# A nanobody against ribonuclease HII

The target is ribonuclease HII from Pseudomonadota, an enzyme that cleaves RNA in RNA–DNA hybrids. The site on it combines an exposed β-strand edge with flanking helices, where hydrophobic patches lie among charged residues.

Target sequence: MPQLPLFEMQTPGLIYAGVDEAGRGPLAGPVVAAAIVLYPDDPIVGVNDSKKLTERQRVKLFDEITRRAQSFAIAEATVHEIDTINILQASLLAMRRAVMAVYDQMKTQGQTLGRIHVDGNRCPDLNDPDAGFMECHALIGGDARDAAIASASILAKVTRDRLMLDMDKLYPQYEFAKHKGYPTARHRDLLIEFGACPEHRSSFAPVRAILSQSNQ

Starting nanobody (VHH) sequence: QLQLVESGGGLVQAGGSLRLSCTASGFTGRMGWFRQGPGKEREFVASIFLAFSSTYYADSVKGRFTISRDNAKNTLYLQMNSLKSEDTAVYYCAAASFMYSRSGPYPLGDYYWGKGTRVTVSS

Backbone model:
């Protein structure tokens, strides 16, 4: 039951960035956000519904998106930031970082980014003395409804998955390459067996519980 | 509270080689090297973006310096070959929140910095 995007693929004559994040749910690792501006006359076929794509399909689309986009940026908020300001605010911070990078890139091209479309129900704080006002539109299910958001979803997902593969090399006992930090039964078992590592989100209940037990 | 510890600095003759190391206390998606020569501002040398194995170099060091990372040890390296007197500087390891863009490294104002390691190139 696919729905046409509320904002269409792109509004003619309107410049905007699509924004999405990956990694709010995992017990470990950063949250990653992406922002992207697509050329209005260069639609990227097959970006919708990134959750149905295979890993190989996402990587292929990642390469195509980064080659064909007018501008993009991918940014993270670290585990330390997540634990300091919470996961919602860390996700919004990562989105802000990505949006501001795209804003600066567009500015060097002689264009002012004045609008963003964000997947979900919350907009990042975009107040900045070095940037003009940007109108933010949050769109629930936006990664299935807006091609720029769908493209951002792929960028964030592929990037975060790669970061977790690299993290697996640093902390191989947790098998991050398999579960990407998500709270699978296997990951929870490994967390019990080995305790938490520095990349576990100590503010998340399952991790906090393990840390509290070790103090007893 | 990411901590970065540099090592490997020292005195070396022009034309020689030196390898710098930087060990990070936690995972970071972007690491790099900066340097500050006598009476100069800190300048970019090289960076590596985790996940893509993308590397970037200042024009002044391209072809002579190689940045690399050992993910298992969370250690960043700078292999410096064909050293010149103008490479004399304090070299700083830097880490930032991960960012990857079309245009390469995007300047961030929130770098974490090491204390630096001194490299002196004598003629």
């Amino acid at each position: 039951m696919p729905q046409l995007p509320l904002f269409e693929m792109q509004t003619p004559g309107l410049i905007y960035a699509g924004v999405d994040e990956a990694g709010r749910g995992p017990l470990a690792g950063p949250v990653v956000a992406a922002a992207i501006v697509l050329y209005p006359d260069d639609p990227i076929v097959g970006v919708n519904d990134s959750k149905k794509l295979t890993e190989r399909q996402r990587v292929k689309l990642f390469d195509e998106i980064t080659r064909r986009a007018q501008s993009f940026a991918i940014a993270e908020a670290t585990v330390h930031e997540i634990d300091t300001i919470n996961i919602l605010q860390a996700s919004l911070l990562a989105m802000r970082r990505a949006v501001m990078a795209v804003y600066d890139q567009m500015k060097t091209q002689g264009q002012t980014l004045g609008r963003i479309h964000v997947d979900g129900n919350r907009c990042p704080d975009l107040n900045d003395p070095d940037a003009g006002f940007m109108e933010c539109h949050a769109l629930i299910g936006g990664d299935a409804r807006d091609a720029a958001i769908a493209s951002a979803s792929i960028l964030a997902k592929v990037t975060r998955d790669r970061l977790m593969l690299d993290m697996d090399k640093l902390y191989p006992q947790y098998e991050f390459a398999k579960h990407k930090g998500y709270p699978t039964a296997r990951h929870r078992d490994l967390l019990i067996e080995f305790g938490a590592c520095p990349e576990h989100r100590s503010s998340f209940a399952p991790v906090r519980a393990i840390l509290s037990q070790s103090n007893q | 509270q990411l901590q970065l510890v540099e090592s490997g600095g020292g005195l070396v003759q022009a034309g020689g080689s030196l390898r710098l190391s930087c060990t990070a206390s936690g995972f970071t998606g972007r690491m790099g090297w900066f340097r500050q020569g006598p009476g100069k501002e800190r300048e970019f040398v090289a960076s590596i973006f985790l996940a893509f194995s993308s590397t970037y170099y200042a024009d002044s060091v391209k072809g002579r310096f190689t940045i690399s990372r050992d993910n298992a040890k969370n250690t960043l390296y700078l292999q410096m070959n064909s050293l010149k007197s103008e490479d004399t500087a304090v070299y700083y390891c830097a880490a930032a929140s991960f960012m990857y863009s079309r245009s390469g490294p995007y300047p961030l104002g929130d770098y974490y910095w090491g204390k630096g390691t001194r490299v002196t190139v004598s003629s």

Every structure and binding outcome here comes from prediction, and nothing was measured. Numbering is sequential along each chain and follows no antibody scheme.

In the starting model, the binder's third hypervariable loop, CDR3, runs along target strand residues F72 to E76. Binder F27 in CDR1, and A51 and F52 in CDR2, rest against the target helix that carries L163 and D166. Each mutant is built on the best design so far and compared with it.

## CDR3 and CDR2 against the helices and strand

What does Y106R do in the binder's CDR3? It is predicted to be deleterious. Tyrosine rests against target A101, whereas arginine forms a salt bridge with target D104. An exposed ion pair competes with water and may not repay the lost nonpolar contact.

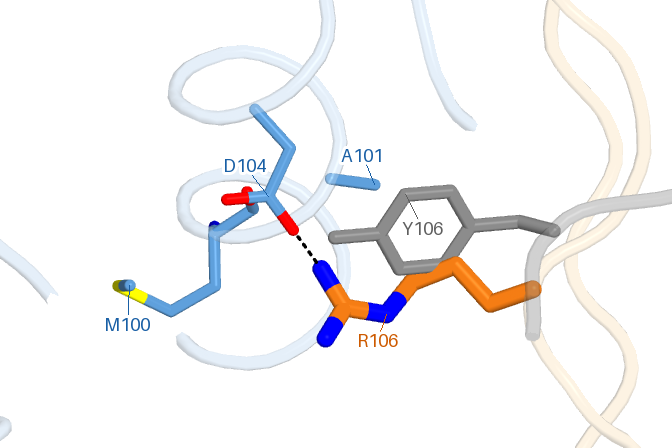
Y106R near target M100, A101 and D104, with the old side chain gray, the new one orange and target residues blue. Each close-up shows one of several predicted models, with close polar atoms joined by dashes; the description keeps to bonds found in a majority of the models.

How does A51E fare in CDR2? The predicted effect is deleterious. Alanine touches target L163, while glutamate lies against target R162 and L165, its backbone hydrogen bonding to D166. Binder F52 loses target F62, and binder N71 loses its hydrogen bond to target D166, suggesting that the longer side chain displaces its neighbors.

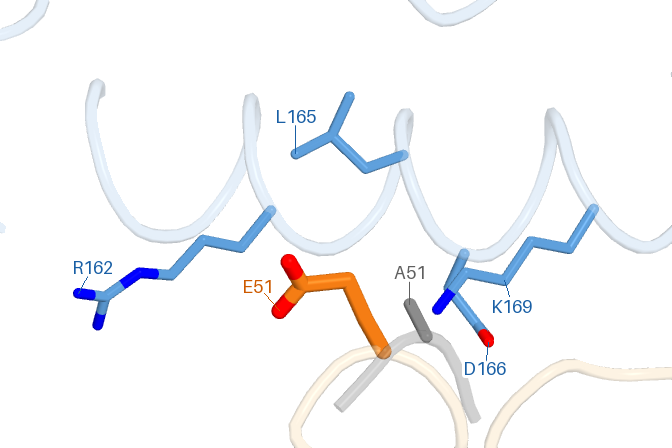
A51E near target R162, L165 and D166, with the old binder laid onto the new pose.

What about a hydrophobic residue there, A51L? This mutant is also predicted to be deleterious. Leucine keeps target L163 and adds R162, but binder F52 leaves target T159, and binder N71 leaves target D166 and K169. Extra bulk seems costly even without a charge.

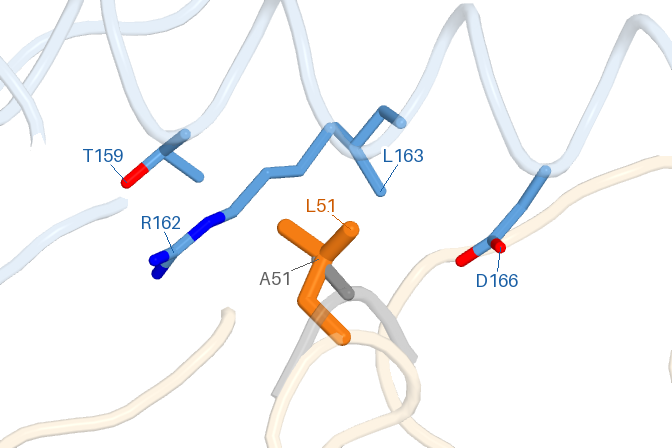
A51L beside target T159, R162, L163 and D166.

What follows from F98H in CDR3? The edit is predicted to be strongly deleterious. Phenylalanine lies against target I74, E76, T159 and L163, with its backbone hydrogen bonded to E76. The mutant cannot be placed reliably, so its contacts are unknown, but a polar ring plausibly suits this largely nonpolar patch poorly.

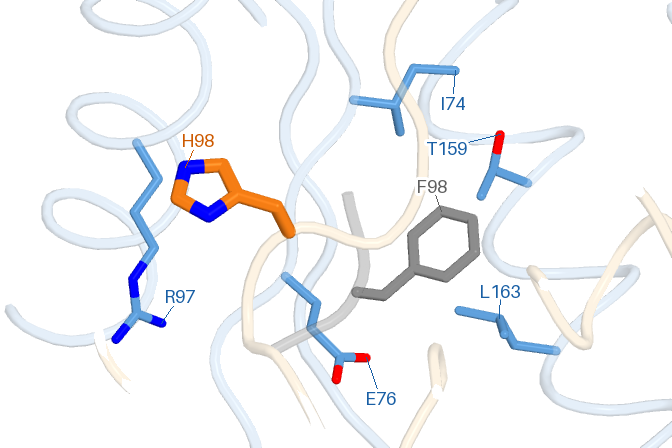
F98H laid onto the earlier design's pose, near target I74, E76, T159 and L163.

How does the neighboring edit S97D turn out? It is predicted to be strongly deleterious as well. Serine only grazes target E76, T78, E81 and R97, and the mutant yields no trustworthy arrangement of the complex. Repulsion from the two glutamates may outweigh any attraction to the arginine.

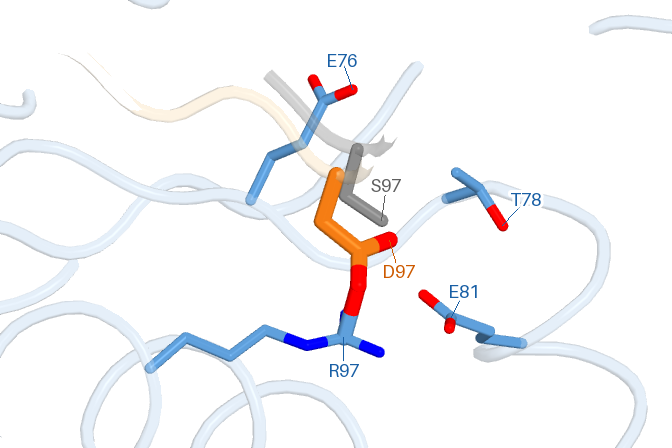
S97D among target E76, T78, E81 and R97.

What happens with A51T in CDR2? Threonine is predicted to be deleterious, so the starting design remains the best so far. The residue trades target L163 for contact with R162 and a hydrogen bond from its backbone to D166. Binder N71 loses target D166 and K169, and binder F98 loses target L163. Even a small branch may crowd this spot.

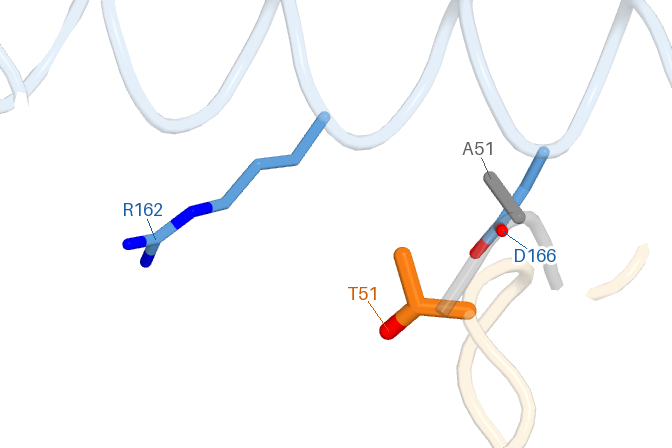
A51T near target R162 and D166, with the old binder laid onto the new pose.

Does the kind of positive side chain matter in CDR3, as in R102K? The edit is predicted to be beneficial and is carried forward. Arginine hydrogen bonds to the target backbone at T66 and A69, lysine at R67 and A69, and both lean on target F72. Lysine's compact tip may fit the carbonyls at this helix end better. Elsewhere, binder F27 gains target L170 but loses its backbone hydrogen bond to target E199.

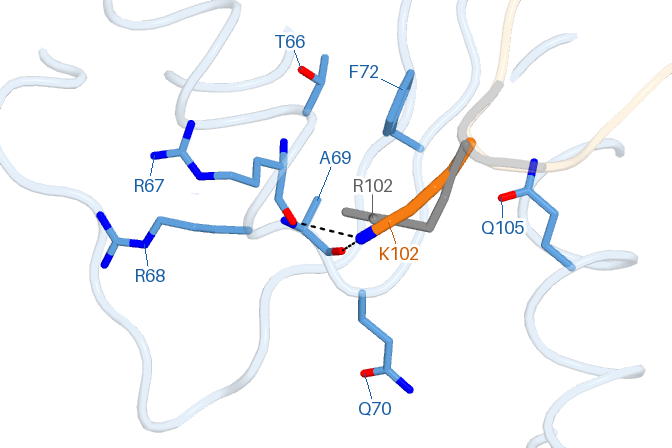
R102K beside target T66, R67, A69 and F72.

What does F98V do? It is predicted to be beneficial and joins R102K in the best design so far. Valine leaves phenylalanine's patch around target I74 and L163 and settles against target R97 and A101. New hydrogen bonds link binder Q1, F27 and T28 to target H80, E199 and E76, respectively. The loop appears to reseat itself. Given the histidine result, a smaller residue here probably needs to be nonpolar too.

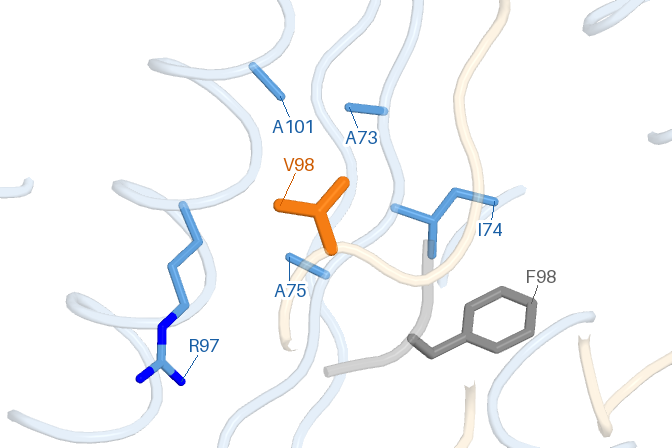
F98V near target I74, R97 and A101, with the old binder laid onto the new pose.

## Around the target's helical aspartates

What is the effect of L108H, farther along CDR3? The prediction is neutral, and leucine stays. Leucine rests on target D104, which histidine only brushes. Binder Y106 gains target A101 and D104, while binder Y112 loses a hydrogen bond to target R97, changes that may offset each other.

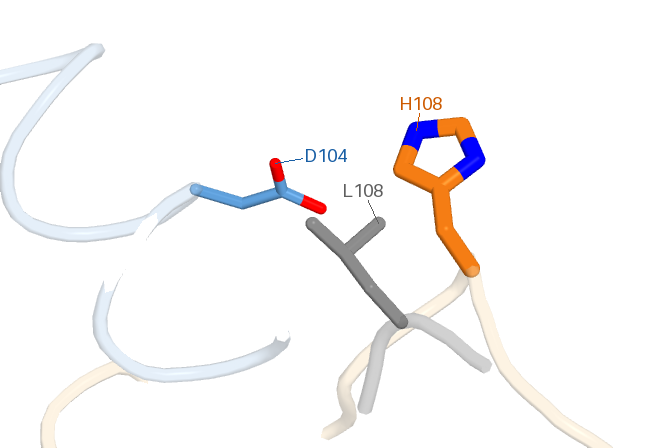
L108H near target D104, with the old binder laid onto the new pose.

And A51D, back in CDR2? This mutant is predicted to be strongly deleterious. Alanine's contact with target L163 gives way to a carboxylate close to target D166. Like charges probably add to the crowding suggested by the other edits here, and aspartate has less reach than glutamate to turn its charge away.

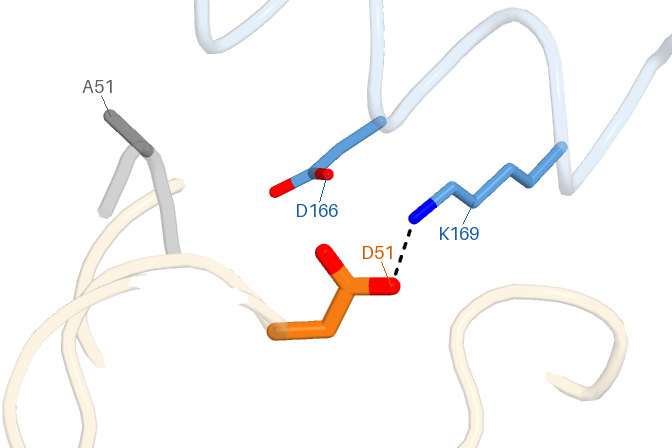
A51D near target D166 and K169, with the old binder laid onto the new pose.

## The strand edge and its flanks

What comes of adding a methyl group in CDR3 with S101T? It is predicted to be deleterious. Both residues touch target A73. Binder Y112 loses its hydrogen bond to target R97, but binder N71 gains one to target D166, so the contacts offer no clear explanation.

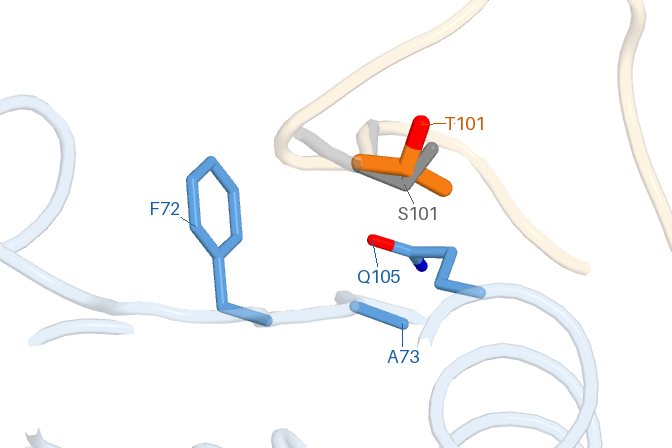
S101T beside target F72, A73 and Q105.

How does removing a charge with K102I play out? The edit is predicted to be neutral, and lysine is kept. Isoleucine gives up the hydrogen bonds to target R67 and A69 but lies against S71, F72 and Q105, preserving the backbone pairing with F72. Added packing may compensate for the lost polar contacts.

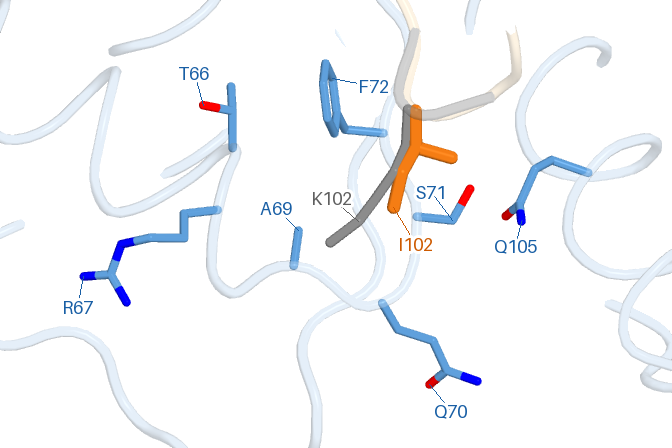
K102I among target R67, A69, S71, F72 and Q105.

What about L108M? Its predicted effect is neutral, and it is not carried forward. Methionine rests on target D104 as leucine does, consistent with a tolerant position at the rim of the interface.

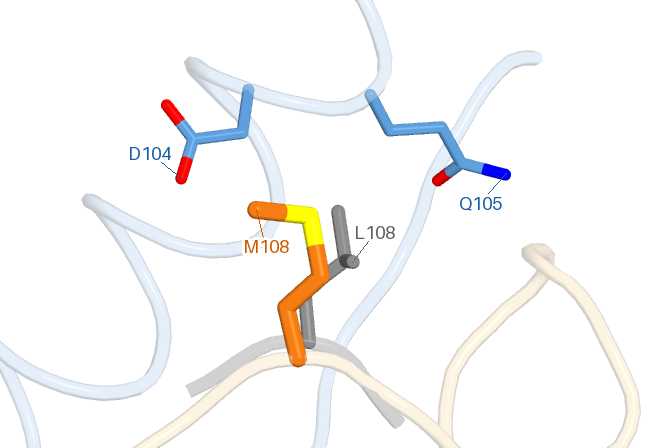
L108M beside target D104 and Q105.

What happens when Y100L replaces a ring in CDR3? The mutant is predicted to be beneficial and becomes the best design so far. Like tyrosine, leucine touches target F62, F72 and I74 and pairs its backbone with I74. Binder A51 gains a backbone hydrogen bond to target R162 and binder F52 reaches target V158, though binder T28 loses its bond to target E76. Leucine may fill this hydrophobic patch while letting CDR2 settle closer.

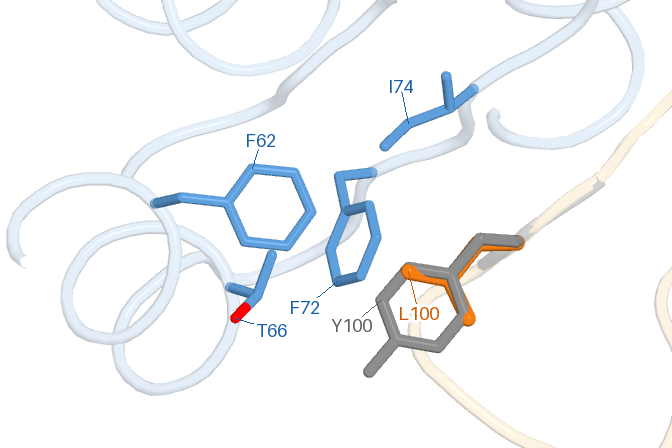
Y100L among target F62, T66, F72 and I74.

How does M99L fare next door? It is predicted to be neutral, so methionine stays. Methionine now spans target V32, I74, A75, E76 and L163, overlapping the patch that binder F98 occupies in the starting design. Leucine keeps only target A75, E76 and the backbone pairing with I74, which appears to be enough.

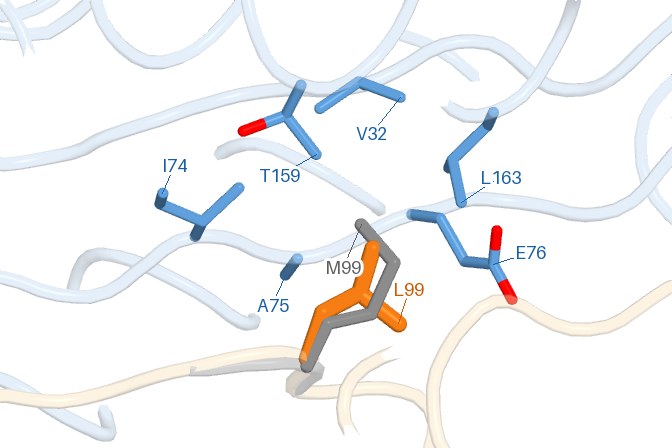
M99L among target V32, I74, A75, E76 and L163.

What does shortening a side chain with L100V do? The predicted result is deleterious. Valine retains target F72 and I74 but falls short of F62. The contacts of binder A51 with target R162 and binder F52 with target V158 also go. Valine seems too small to fill the patch.

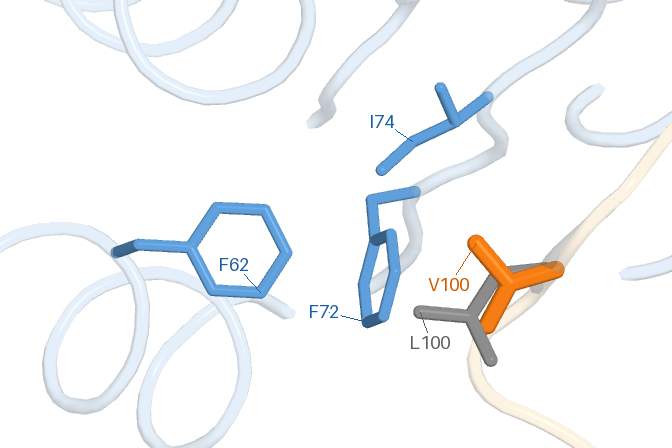
L100V beside target F62, F72 and I74.

How does CDR1 respond to F27V? This edit is predicted to be deleterious. Phenylalanine covers target L163, D166, M167 and E199, while valine keeps just M167 and the hydrogen bond from its backbone to E199. Gains elsewhere, including a bond from binder T28 to target E76, apparently cannot replace the ring's broad coverage.

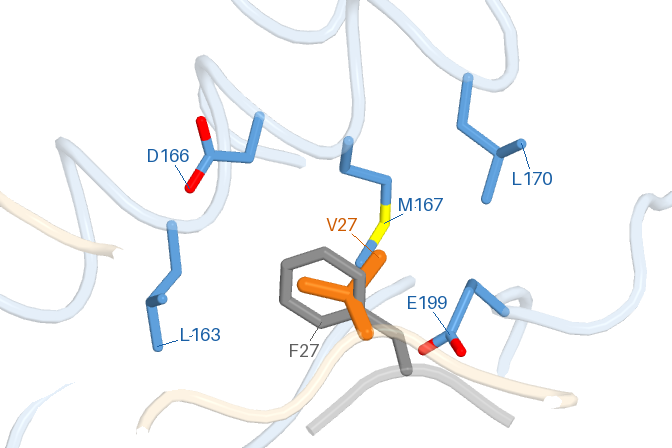
F27V among target L163, D166, M167 and E199.

What about a long, charged side chain in CDR3, L100R? Arginine is predicted to be deleterious. It keeps target F72 and the backbone pairing with I74, but loses leucine's packing against F62 and I74. Binder A51 also loses its hydrogen bond to target R162. A charged tip is probably a poor match for this nonpolar surface.

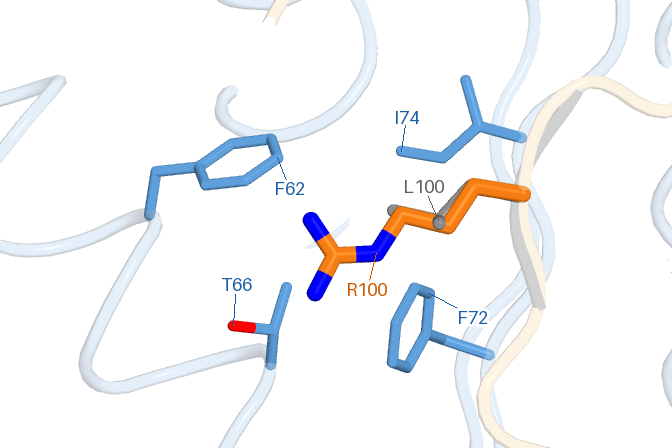
L100R among target F62, T66, F72 and I74.

## The interface as a whole

The best design overall is F98V + Y100L + R102K, and together these edits are predicted to be strongly beneficial relative to the start. Its interface is modelled with confidence.

Final sequence: QLQLVESGGGLVQAGGSLRLSCTASGFTGRMGWFRQGPGKEREFVASIFLAFSSTYYADSVKGRFTISRDNAKNTLYLQMNSLKSEDTAVYYCAAASVMLSKSGPYPLGDYYWGKGTRVTVSS

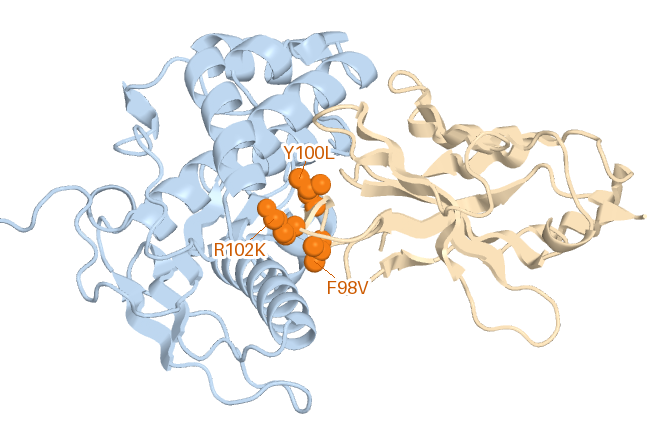
The whole final complex, with the target pale blue, the binder pale orange and the side chains of F98V + Y100L + R102K as orange spheres.

The predictions favor a CDR3 that pairs its backbone with the target's strand edge: binder S97 with target E76, binder M99 and L100 with target I74, and binder K102 with target F72. Along this stretch they favor aliphatic side chains of matched size, with valine at binder position 98, methionine or leucine at 99, and leucine at 100, where it reaches target F62. Serine is preferred to threonine at binder position 101. Position 102 accepts either lysine, which bonds to the target's helix end, or isoleucine, which lies against the strand. Binder position 108 tolerates leucine, methionine or histidine.

Against the helix bearing target L163, the predictions favor a broad ring at binder position 27 and a small alanine at 51. Binder F52 adds hydrophobic contact there, although no mutant tests it.

The models argue against anything larger than alanine at binder position 51, histidine at 98, valine at 27 or 100, and arginine at 100 or 106, even where it makes a salt bridge. They particularly disfavor aspartate at binder positions 51 and 97, where the target already presents acidic side chains.